# Mutational analysis of an antibody Fv against an archaeal EVE domain

The target is an EVE domain-containing protein from a Candidatus Lokiarchaeota archaeon, and the sequence used may cover only one domain of it. The site combines a helical patch with a long loop of charged and hydrophobic residues, flanked by a few strand positions.

Target sequence: MASKDFNYYLFIVQESNWDIVKSGNIIGTDNKDIYDEIKANDKILVYVSGISQIKGLYEVISKYKEDIPIFEGKNRPYRFKLNLIEFFEDRSEFKDLVPKLNFIENKEKWYTHLGGIKGVKALTLRDYTAMIKSLK

Starting Fv: VH: QVQLVQSGAEVKKPGASVKVSCKAFGYVNLEDPLHWVRQAPGQGLEWVGWIIPKFGITRYAQKFQGRVTMTRDTSISTAYMELSRLRSDDTAVYYCARYVKDENGRRESYWGQGTMVTVSS VL: DIQMTQSPSSVSASVGDRVTIACQASQSISNYLNWYQQRPGKAPQLLIYKASNLKSGVPSRFSGSGSGTDFTLTINSLQPEDFATYYCQQLWRAPPTFGGGTKLEIK

In silico complex, binder last:
């Protein structure tokens, strides 16, 4: 049975916005194409850039548009309501996952694949599984 | 269909604190931010901050960081803004406001009547 | 913070006149701009959201236009109830800053 493309996502969140994701179960993007692709039951891993760690695994419940800027930095009007699957407390820094991840082609400059202020990357099943295995 | 009712006017001395309340009547989505906006006499509107009542998550304008605290009690549909270490240039009308979508996706705003806070020696 | 500059700061006009009020953002805000009307002694009220969408119940003599950095509010055929102060507000970046206001006075 073949899996569907783009069922797993990595969201890059500034540390200043982590409380909205963690406590509010809300995440956002300014990328309309990704918003159109993501659907209910898709899985989201949350990378917090100031900490350089994967902090949580979520499942998408629904999506909506909202103009009011609640995130620090650029507004993210394409938003998702989330269900928490697991927090990853006191886990390895992201750089320790890098050797196991195919989407990180430049292992020495791995941070360039996260794009600073960029918000989201689609993950293959292989990379998603590698992250989950390493975080558990 | 939503009404926001604020507490009454306050007169304070410099260095004191003030706590303004905002009670909602009618349906409100507690996941939507409640904004606080002030207006000094003869001046324009200035955003103070917001709170998302369901989660208690707050954001404040930089100039108020460290002096303002926004809280809520969802059991009585009421939000609060407390401003400490008051000075004369904090004299203003303080509004609570919601900016929401109606059932057809159109925008509505609801504003409280305003609370005058006067800071004088 | 994104600075919002309104011009003029005041304007005198007569009933029946056409008035245009400008709002300029210090950086692009796409179309994430609201217009508010404030009558003396009252709280502000939403007129226009996302640059050009009239709030429900707002008369068609009000219109908004613009995107990026330059926005206008136009009032065609002024009525007595339109003499008020008008504010723009950007909703592109936190904090959602207001313009300084434009006071519309009866001539």
């Amino acid at each position: 049975m073949a899996s569907k493309d783009f069922n797993y996502y990595l969201f890059i969140v500034q540390e200043s916005n982590w409380d909205i994701v963690k406590s509010g179960n809300i995440i956002g993007t300014d990328n309309k194409d990704i918003y159109d692709e993501i659907k209910a039951n898709d899985k989201i891993l949350v990378y917090v850039s100031g900490i350089s760690q994967i902090k949580g695994l979520y499942e998408v419940i629904s999506k909506y548009k909202e103009d009011i800027p609640i995130f620090e930095g650029k507004n993210r009007p394409y938003r998702f309501k989330l269900n928490l699957i697991e927090f990853f407390e006191d886990r390895s820094e992201f750089k320790d996952l890098v050797p196991k991840l195919n989407f990180i082609e430049n292992k020495e400059k791995w941070y360039t694949h996260l794009g600073g202020i960029k918000g989201v990357k689609a993950l293959t099943l292989r990379d998603y599984t590698a992250m989950i295995k390493s975080l558990k | 269909q939503v009404q926001l009712v604020q507490s009454g006017a306050e007169v304070k001395k410099p260095g004191a604190s003030v706590k303004v309340s905002c009670k909602a009547f009618g349906y409100v989505n507690l996941e939507d931010p409640l904004h606080w906006v002030r207006q000094a006499p003869g001046q324009g509107l200035e955003w103070v901050g917001w709170i998302i009542p369901k989660f208690g998550i707050t954001r404040y304008a930089q100039k108020f960081q460290g002096r303002v605290t926004m809280t809520r009690d969802t059991s009585i549909s009421t939000a609060y803004m407390e401003l400490s270490r008051l000075r004369s240039d904090d004299t203003a009308v303080y509004y609570c406001a919601r900016y929401v979508k109606d059932e057809n996706g159109r925008r509505e705003s609801y504003w409280g009547q305003g609370t005058m806070v006067t800071v004088s020696s | 913070d994104i600075q919002m500059t309104q011009s003029p700061s005041s304007v005198s006009a007569s009933v029946g006149d056409r008035v245009t009020i400008a709002c300029q953002a210090s950086q692009s805000i796409s179309n994430y701009l609201n217009w508010y009307q404030q009558r003396p002694g009252k709280a502000p009220q939403l007129l226009i959201y996302k640059a050009s969408n009239l709030k429900s119940g707002v008369p068609s003599r009000f219109s908004g236009s613009g995107s990026g950095t330059d926005f206008t509010l136009t009032i065609n055929s002024l009525q007595p109830e339109d003499f008020a102060t008008y504010y723009c507000q950007q909703l592109w970046r936190a904090p959602p800053t207001f313009g300084g206001g434009t006071k519309l006075e009866i001539k």

All structures and changes in binding described here are computed predictions, not laboratory measurements. Numbering is sequential along each chain. Binder residues carry a VH or VL label, and unlabelled residues belong to the target. Each step mutates the best design so far, the incumbent, and is compared with it.

## The CDR3 loops and CDR-H2

Step 1 makes VH Tyr99Leu/VH Lys101Glu/VL Trp92Ile, and predicted affinity goes down sharply. In the starting design, VH Tyr99 rests against Ile68, VH Lys101 hydrogen-bonds to the Lys65 backbone, and VL Trp92 lies on Lys74 while pairing its backbone with that of Asn75. The variant cannot be placed reliably. A glutamate near Glu66 and Asp67 is plausibly repelled, but the three effects cannot be separated.

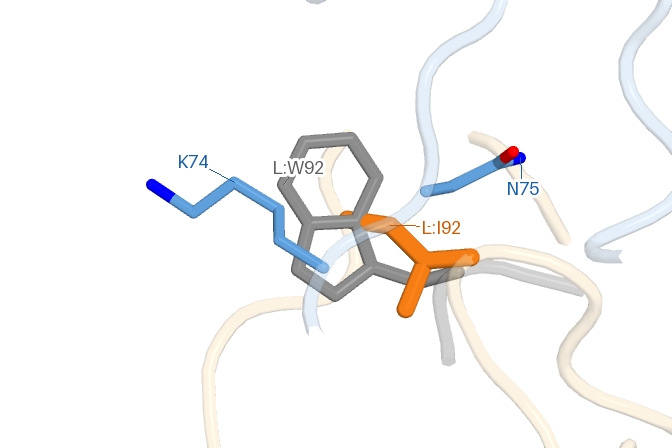
VL Trp92Ile near Lys74 and Asn75, overlaid on the earlier design's pose, with the old side chain gray, the new one orange and target residues blue. Here and below, any dashes link polar atoms that lie close in one sampled model; the discussion ignores those that don't recur across predictions.

The step 2 variant, VH Trp50Tyr/VH Ile57Leu/VH Arg107Asp, is predicted to be far less able to bind the target. The original residues contact Ile70 (VH Trp50), cover Asp19 and Ile20 (VH Ile57), and form salt bridges with Glu66 and Asp67 (VH Arg107). No dependable complex emerges for the variant. The charge reversal is the likeliest cause, since it would point one acid at two others.

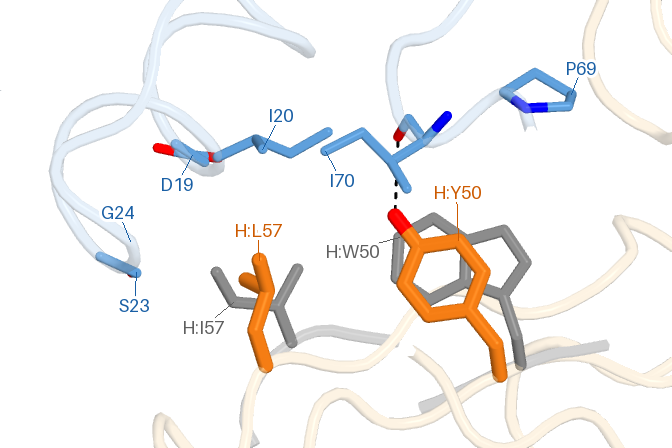
VH Ile57Leu and VH Trp50Tyr with Asp19, Ile20, Pro69 and Ile70.

Step 3 tests VL Leu91Tyr/VL Arg93Gln, and the computed verdict is inconsequential. The tyrosine keeps the leucine's contact with Pro69 and adds Asp67, while the glutamine holds Gly73 but releases Lys74. The backbone hydrogen bonds from VL positions 91 and 92 to Asn75 disappear, with little apparent net cost. The starting design remains the incumbent.

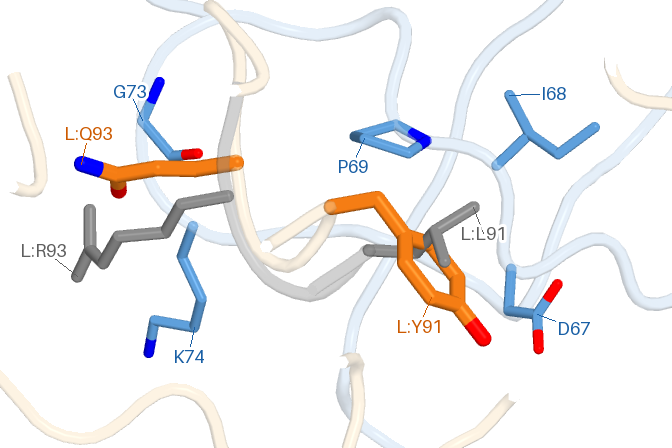
VL Leu91Tyr and VL Arg93Gln with Asp67, Pro69, Gly73 and Lys74.

With VH Pro33Asn/VH Arg59Ser in step 4, predicted affinity falls steeply. VH Pro33 only grazes Ile68 and Ile70, whereas VH Arg59 engages the helix through a hydrogen bond to the Ser16 backbone, a salt bridge with Asp19 and contact with Ile20. Serine is probably too short to replace these, and removing proline may loosen CDR-H1. Without a trustworthy model of the variant, neither explanation can be singled out.

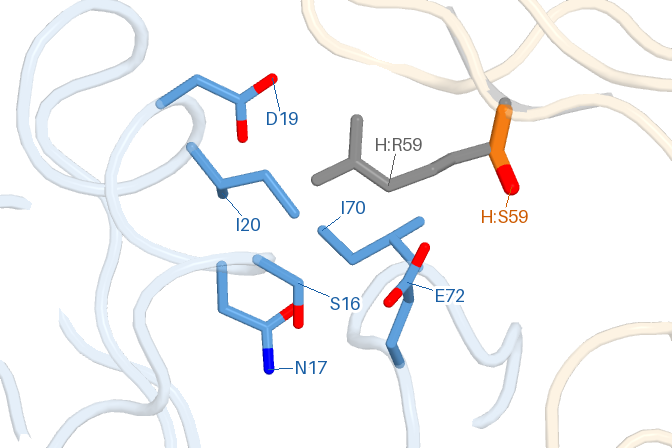
VH Arg59Ser near Ser16, Asp19 and Ile20, overlaid on the earlier design's pose.

In step 5, VL Trp92Ser/VL Pro96Leu is expected to leave the Fv better able to bind. The serine gives up the tryptophan's contact with Lys74 and the backbone bond to Asn75, and the leucine, like the proline before it, only brushes Pro69. Neighbouring VL contacts with Lys74, Asn75 and Pro77 also vanish, so the contacts do not explain the gain. Both mutations are carried forward.

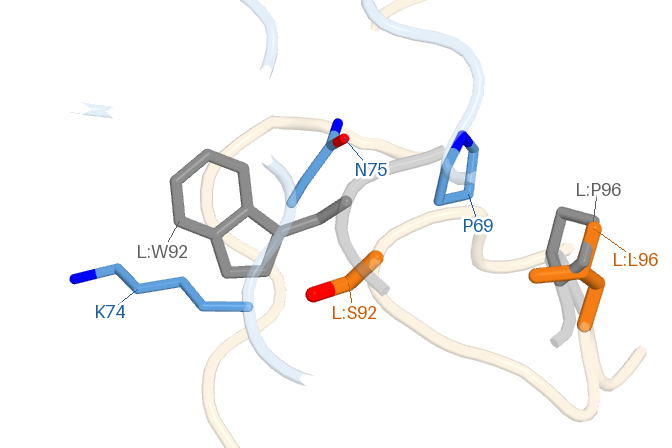
VL Trp92Ser and VL Pro96Leu with Pro69, Lys74 and Asn75.

## The helix and the acidic stretch of the loop

For VH Arg59Pro/VL Leu91Gln in step 6, the computed verdict is strongly detrimental. In the incumbent, VH Arg59 bonds to the Ser16 backbone and pairs with both Asp19 and Glu72, while VL Leu91 lightly touches Pro69 and Asn75. The variant has no well-defined binding mode. Proline removes both the charge and a backbone hydrogen-bond donor and may distort the strand, although the glutamine could also contribute.

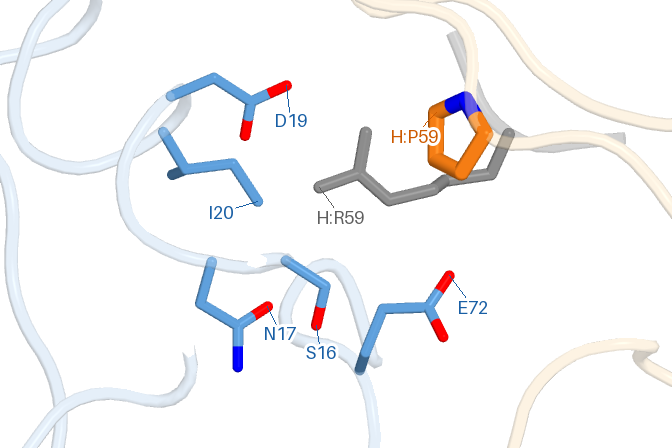
VH Arg59Pro near Ser16, Asp19 and Glu72, overlaid on the earlier design's pose.

Step 7 introduces VH Tyr99Ile/VH Arg107Trp/VL Leu96Ile, and predicted affinity stays about the same. VH Ile99 largely withdraws from Ile68, and VL Ile96 loses the marginal contact with Pro69. VH Trp107 lies against Asp67 and Ile68 without the arginine's salt bridges, but VH Lys101 now pairs with Glu66 and Asp67, which may compensate. The incumbent is retained.

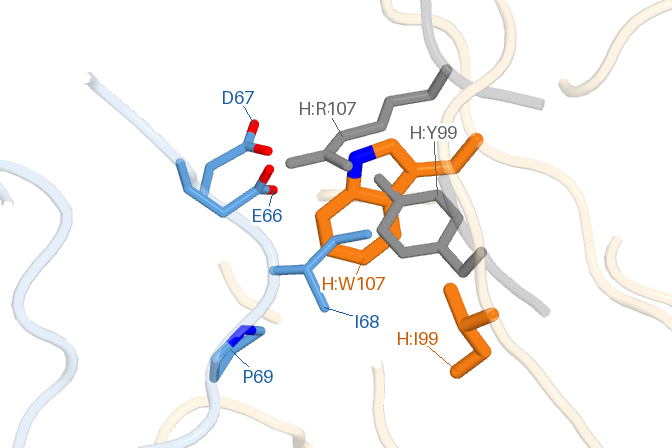
VH Arg107Trp and VH Tyr99Ile with Glu66, Asp67, Ile68 and Pro69.

The step 8 variant, VH Arg59His/VH Tyr99Phe/VH Lys101Glu, is modelled as much less able to bind. It alters the residues that engage Asp19 and Glu72, Ile68, and the Lys65 backbone, respectively, and its placement on the target is uncertain. Losing two positive charges and adding a negative one probably suits this acidic surface poorly. VH Lys101Glu is shared with step 1, though neither step isolates it.

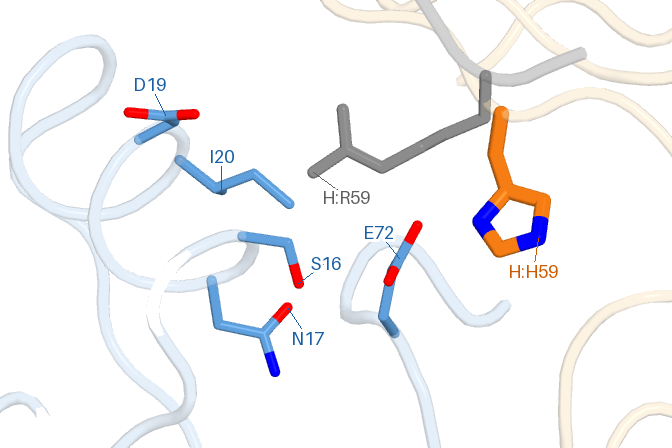
VH Arg59His with Ser16, Asp19, Ile20 and Glu72.

Step 9 combines VH Val28Ile/VH Arg107Glu, and the predicted effect is severely detrimental. VH Val28 has no lasting target contact, whereas VH Arg107 pairs with Glu66 and Asp67 and leans on Ile68. No reliable complex is obtained. Together with step 2, this suggests that the loop repels an acid at VH position 107, although it accepts neutral tryptophan in step 7.

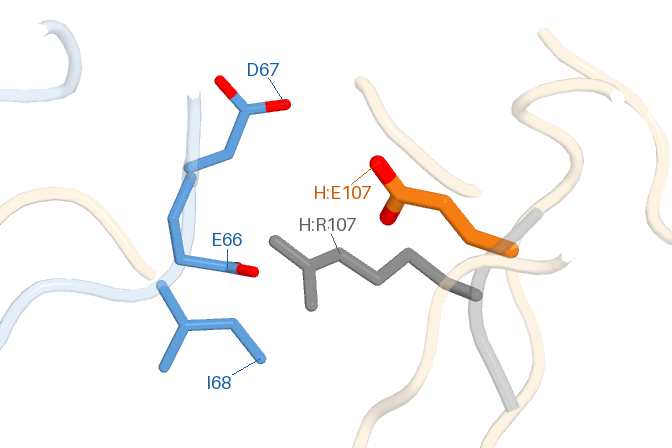
VH Arg107Glu with Glu66, Asp67 and Ile68.

## CDR-L1

For VH Leu34Ala/VL Tyr32Leu in step 10, predicted affinity goes down. VL Leu32 meets Asp67 and Asn75 as the tyrosine does, and VH position 34 makes no steady contact in either form. However, VH Pro33 and VH Arg107 both lose their hold on Ile68. The smaller alanine may support the VH loops less well, or the aromatic ring may be missed.

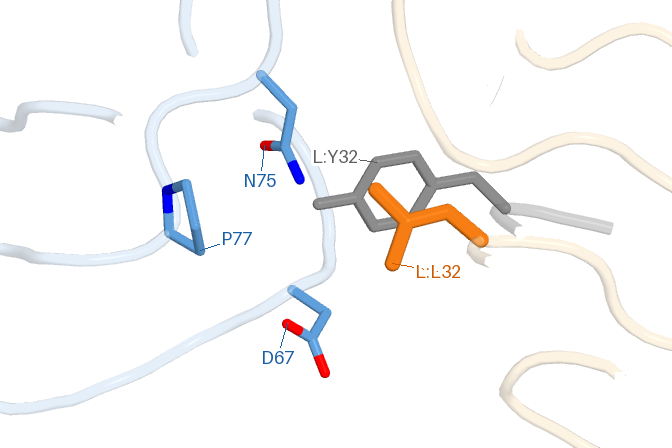
VL Tyr32Leu with Asp67, Asn75 and Pro77.

## The helix and the turn around Gly73

In step 11, VH Ile57Leu/VH Arg59Ser/VL Ser92Thr is predicted to leave the Fv about as able to bind as before. VH Ser59 loses all the arginine's contacts, while VH Leu57 adds Ser23 to the existing Ile20 contact and VL Thr92 regains the backbone bond with Asn75. The arginine is thus dispensable in this setting, which casts suspicion on VH Pro33Asn in step 4, although the backgrounds differ. None of these mutations is kept.

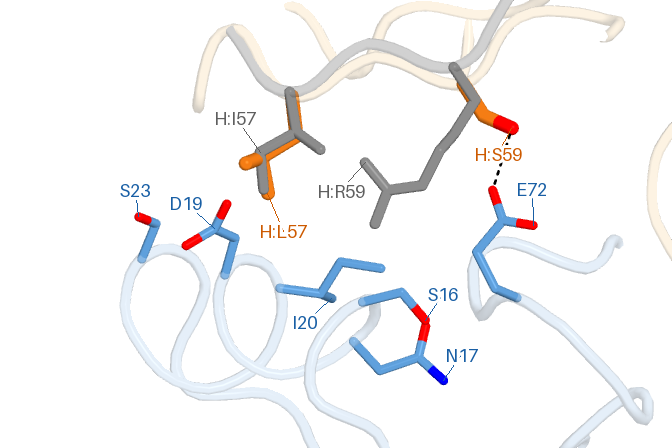
VH Arg59Ser and VH Ile57Leu with Asp19, Ile20, Ser23 and Glu72.

Step 12 tests VH Ile57Trp/VH Arg107Tyr/VL Arg93Asp, and the computed verdict is beneficial. Where isoleucine meets only Ile20, VH Trp57 spreads over Asp19, Ile20 and Gly24 and hydrogen-bonds to Ser23. VH Tyr107 gives up the salt bridges but keeps Ile68, and VL Asp93 reaches Lys74 as well as Gly73. VH Trp50 also gains Pro69 and Phe71, and VH Asp32 no longer sits close to the like-charged Glu66. Broader packing and less repulsion may explain the gain, and all three mutations enter the incumbent.

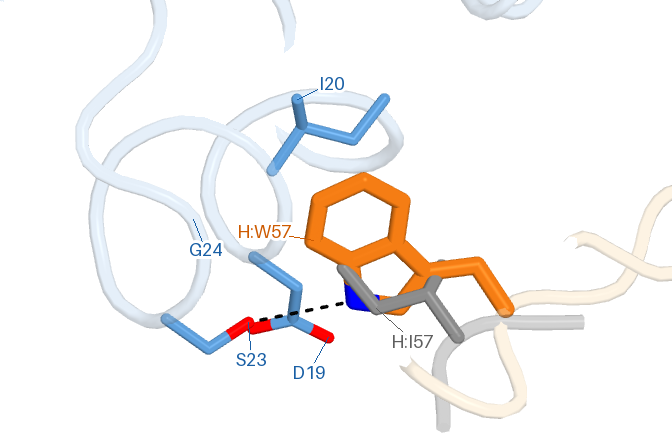
VH Ile57Trp with Asp19, Ile20, Ser23 and Gly24.

Step 13 reverses two of these with VH Trp57Ile/VL Asp93Arg, and predicted affinity drops. The isoleucine retains Asp19 and Ile20 but not Ser23 or Gly24, the arginine loses Lys74, and the added VH Trp50 contacts disappear. A restored salt bridge between VH Glu31 and Lys81 does not make up the difference. At least one of VH Trp57 and VL Asp93 therefore appears to help the incumbent, which is unchanged.

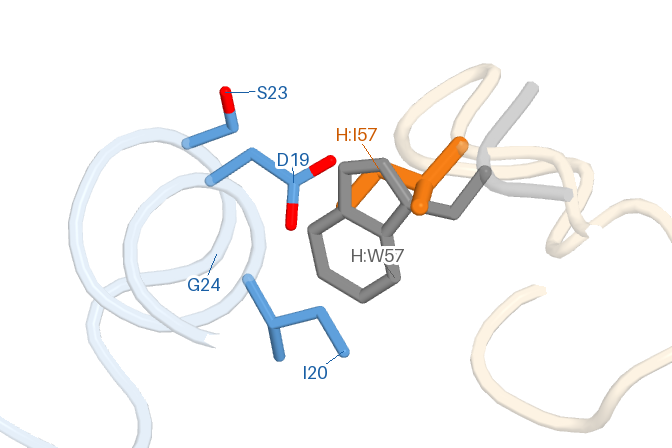
VH Trp57Ile with Asp19, Ile20, Ser23 and Gly24.

## The central loop and its flanks

The step 14 variant, VH Pro33Ile/VH Tyr99Leu/VL Ser92Asn, is expected to be far less able to bind. In the incumbent, VH Pro33 sits against Ile68 and Ile70, VH Tyr99 also meets Ile68, and VL Ser92 makes a backbone bond with Asn75. The variant yields no convincing complex. Reshaping two neighbours of Ile68 at once may spoil the fit. Loss of the aromatic ring alone is an incomplete explanation, because VH Ile99 is tolerated in step 7.

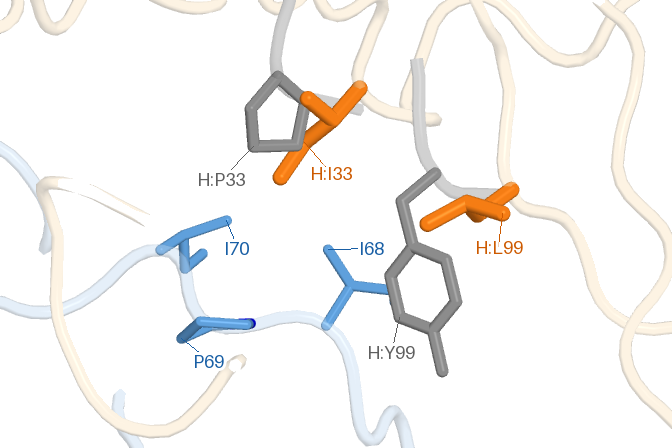
VH Pro33Ile and VH Tyr99Leu with Ile68, Pro69 and Ile70.

Step 15 makes VH Trp57Ile/VL Asp93Arg/VL Ala94Leu, and the predicted effect is beneficial. VH Ile57 again gives up Ser23 and Gly24, while VL Arg93 keeps both Gly73 and Lys74. VL Leu94 trades the alanine's backbone bond with Gly73 for glancing contacts from Pro69 through Glu72. This variant differs from that of step 13 only by VL Ala94Leu, so that mutation turns a loss into a gain. The larger nonpolar side chain may fill space beside the loop, though such light contacts are only a partial explanation. All three mutations are carried forward.

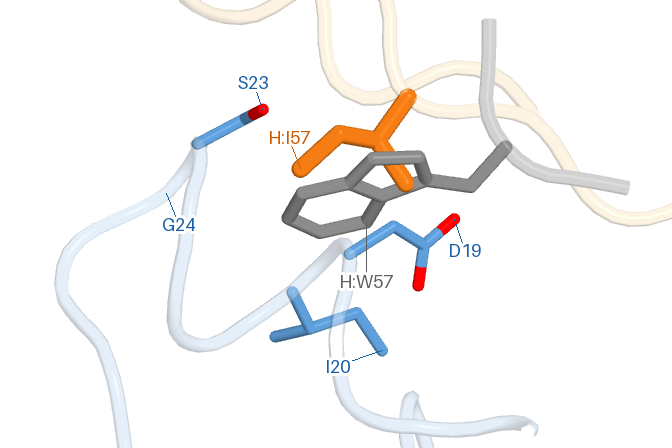
VH Trp57Ile beside the helix residues Asp19, Ile20, Ser23 and Gly24.

With VH Leu34Val/VH Tyr107Arg/VL Tyr32Leu in step 16, predicted affinity is essentially unchanged. VH Tyr107 lies along Glu66, Asp67 and Ile68, hydrogen-bonding to Glu66 and the Asp67 backbone. Arginine keeps Ile68 and forms a salt bridge with Glu66, perhaps an even exchange. VL Leu32 holds Asp67 but loses Asn75, and VH position 34 stays out of contact. The incumbent stands.

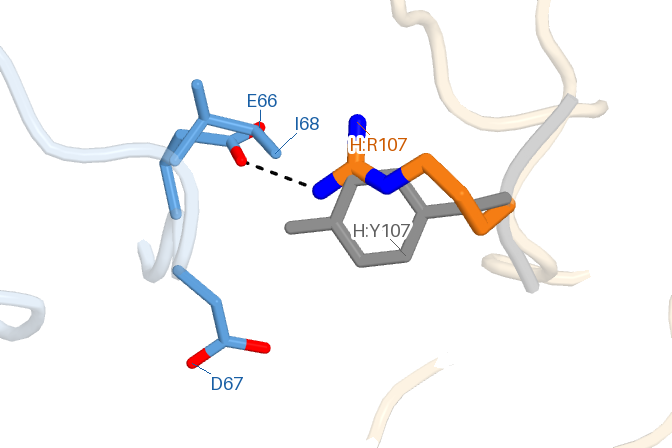
VH Tyr107Arg with Glu66, Asp67 and Ile68.

## The whole interface

The best design is the step 15 variant, which differs from the start by VH Arg107Tyr/VL Trp92Ser/VL Ala94Leu/VL Pro96Leu. It is predicted to bind far better than the starting Fv, and its interface is modelled with confidence.

Final Fv: VH: QVQLVQSGAEVKKPGASVKVSCKAFGYVNLEDPLHWVRQAPGQGLEWVGWIIPKFGITRYAQKFQGRVTMTRDTSISTAYMELSRLRSDDTAVYYCARYVKDENGRYESYWGQGTMVTVSS VL: DIQMTQSPSSVSASVGDRVTIACQASQSISNYLNWYQQRPGKAPQLLIYKASNLKSGVPSRFSGSGSGTDFTLTINSLQPEDFATYYCQQLSRLPLTFGGGTKLEIK

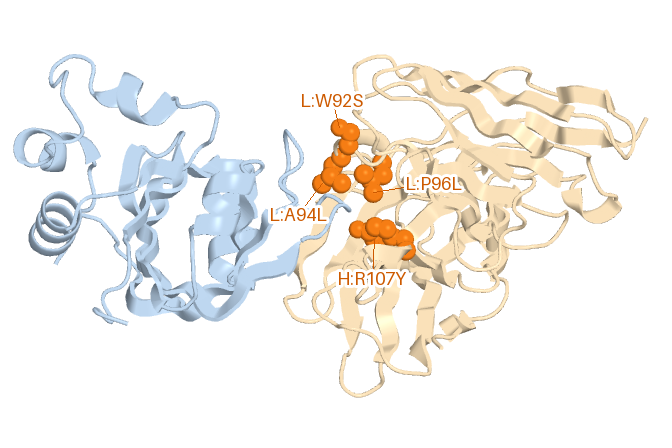
The whole final complex, with the target pale blue, the binder pale orange and side chains that differ from the start as orange spheres.

The predictions favor a binder that surrounds the loop's hydrophobic centre with nonpolar and aromatic side chains: VH Tyr99 and VL Leu91 on Ile68, VL Leu96 on Pro69, and VH Pro33, VH Trp50 and VH Ile52 on Ile70. Leucine in place of alanine at VL position 94 has the clearest individual support, while VL Ser92 and VL Leu96 are supported only as a pair. VL Tyr32 and VL Arg93 extend the contact to Asp67 and the turn from Gly73 to Asn75. On the helix, the models favor hydrophobic cover from VH Phe55 and VH position 57. VH Arg59 links Asp19 to Glu72, though serine is tolerated there in one combination.

Beside Glu66 and Asp67, the predictions favor lysine at VH position 101 and an aromatic residue or arginine at VH position 107. They argue against replacing VH Pro33, or placing proline at VH position 59 or leucine at VH position 99, although each is tested only alongside other mutations. The clearest feature to avoid is an acid at VH position 101 or 107, since every variant carrying one is predicted to bind far worse.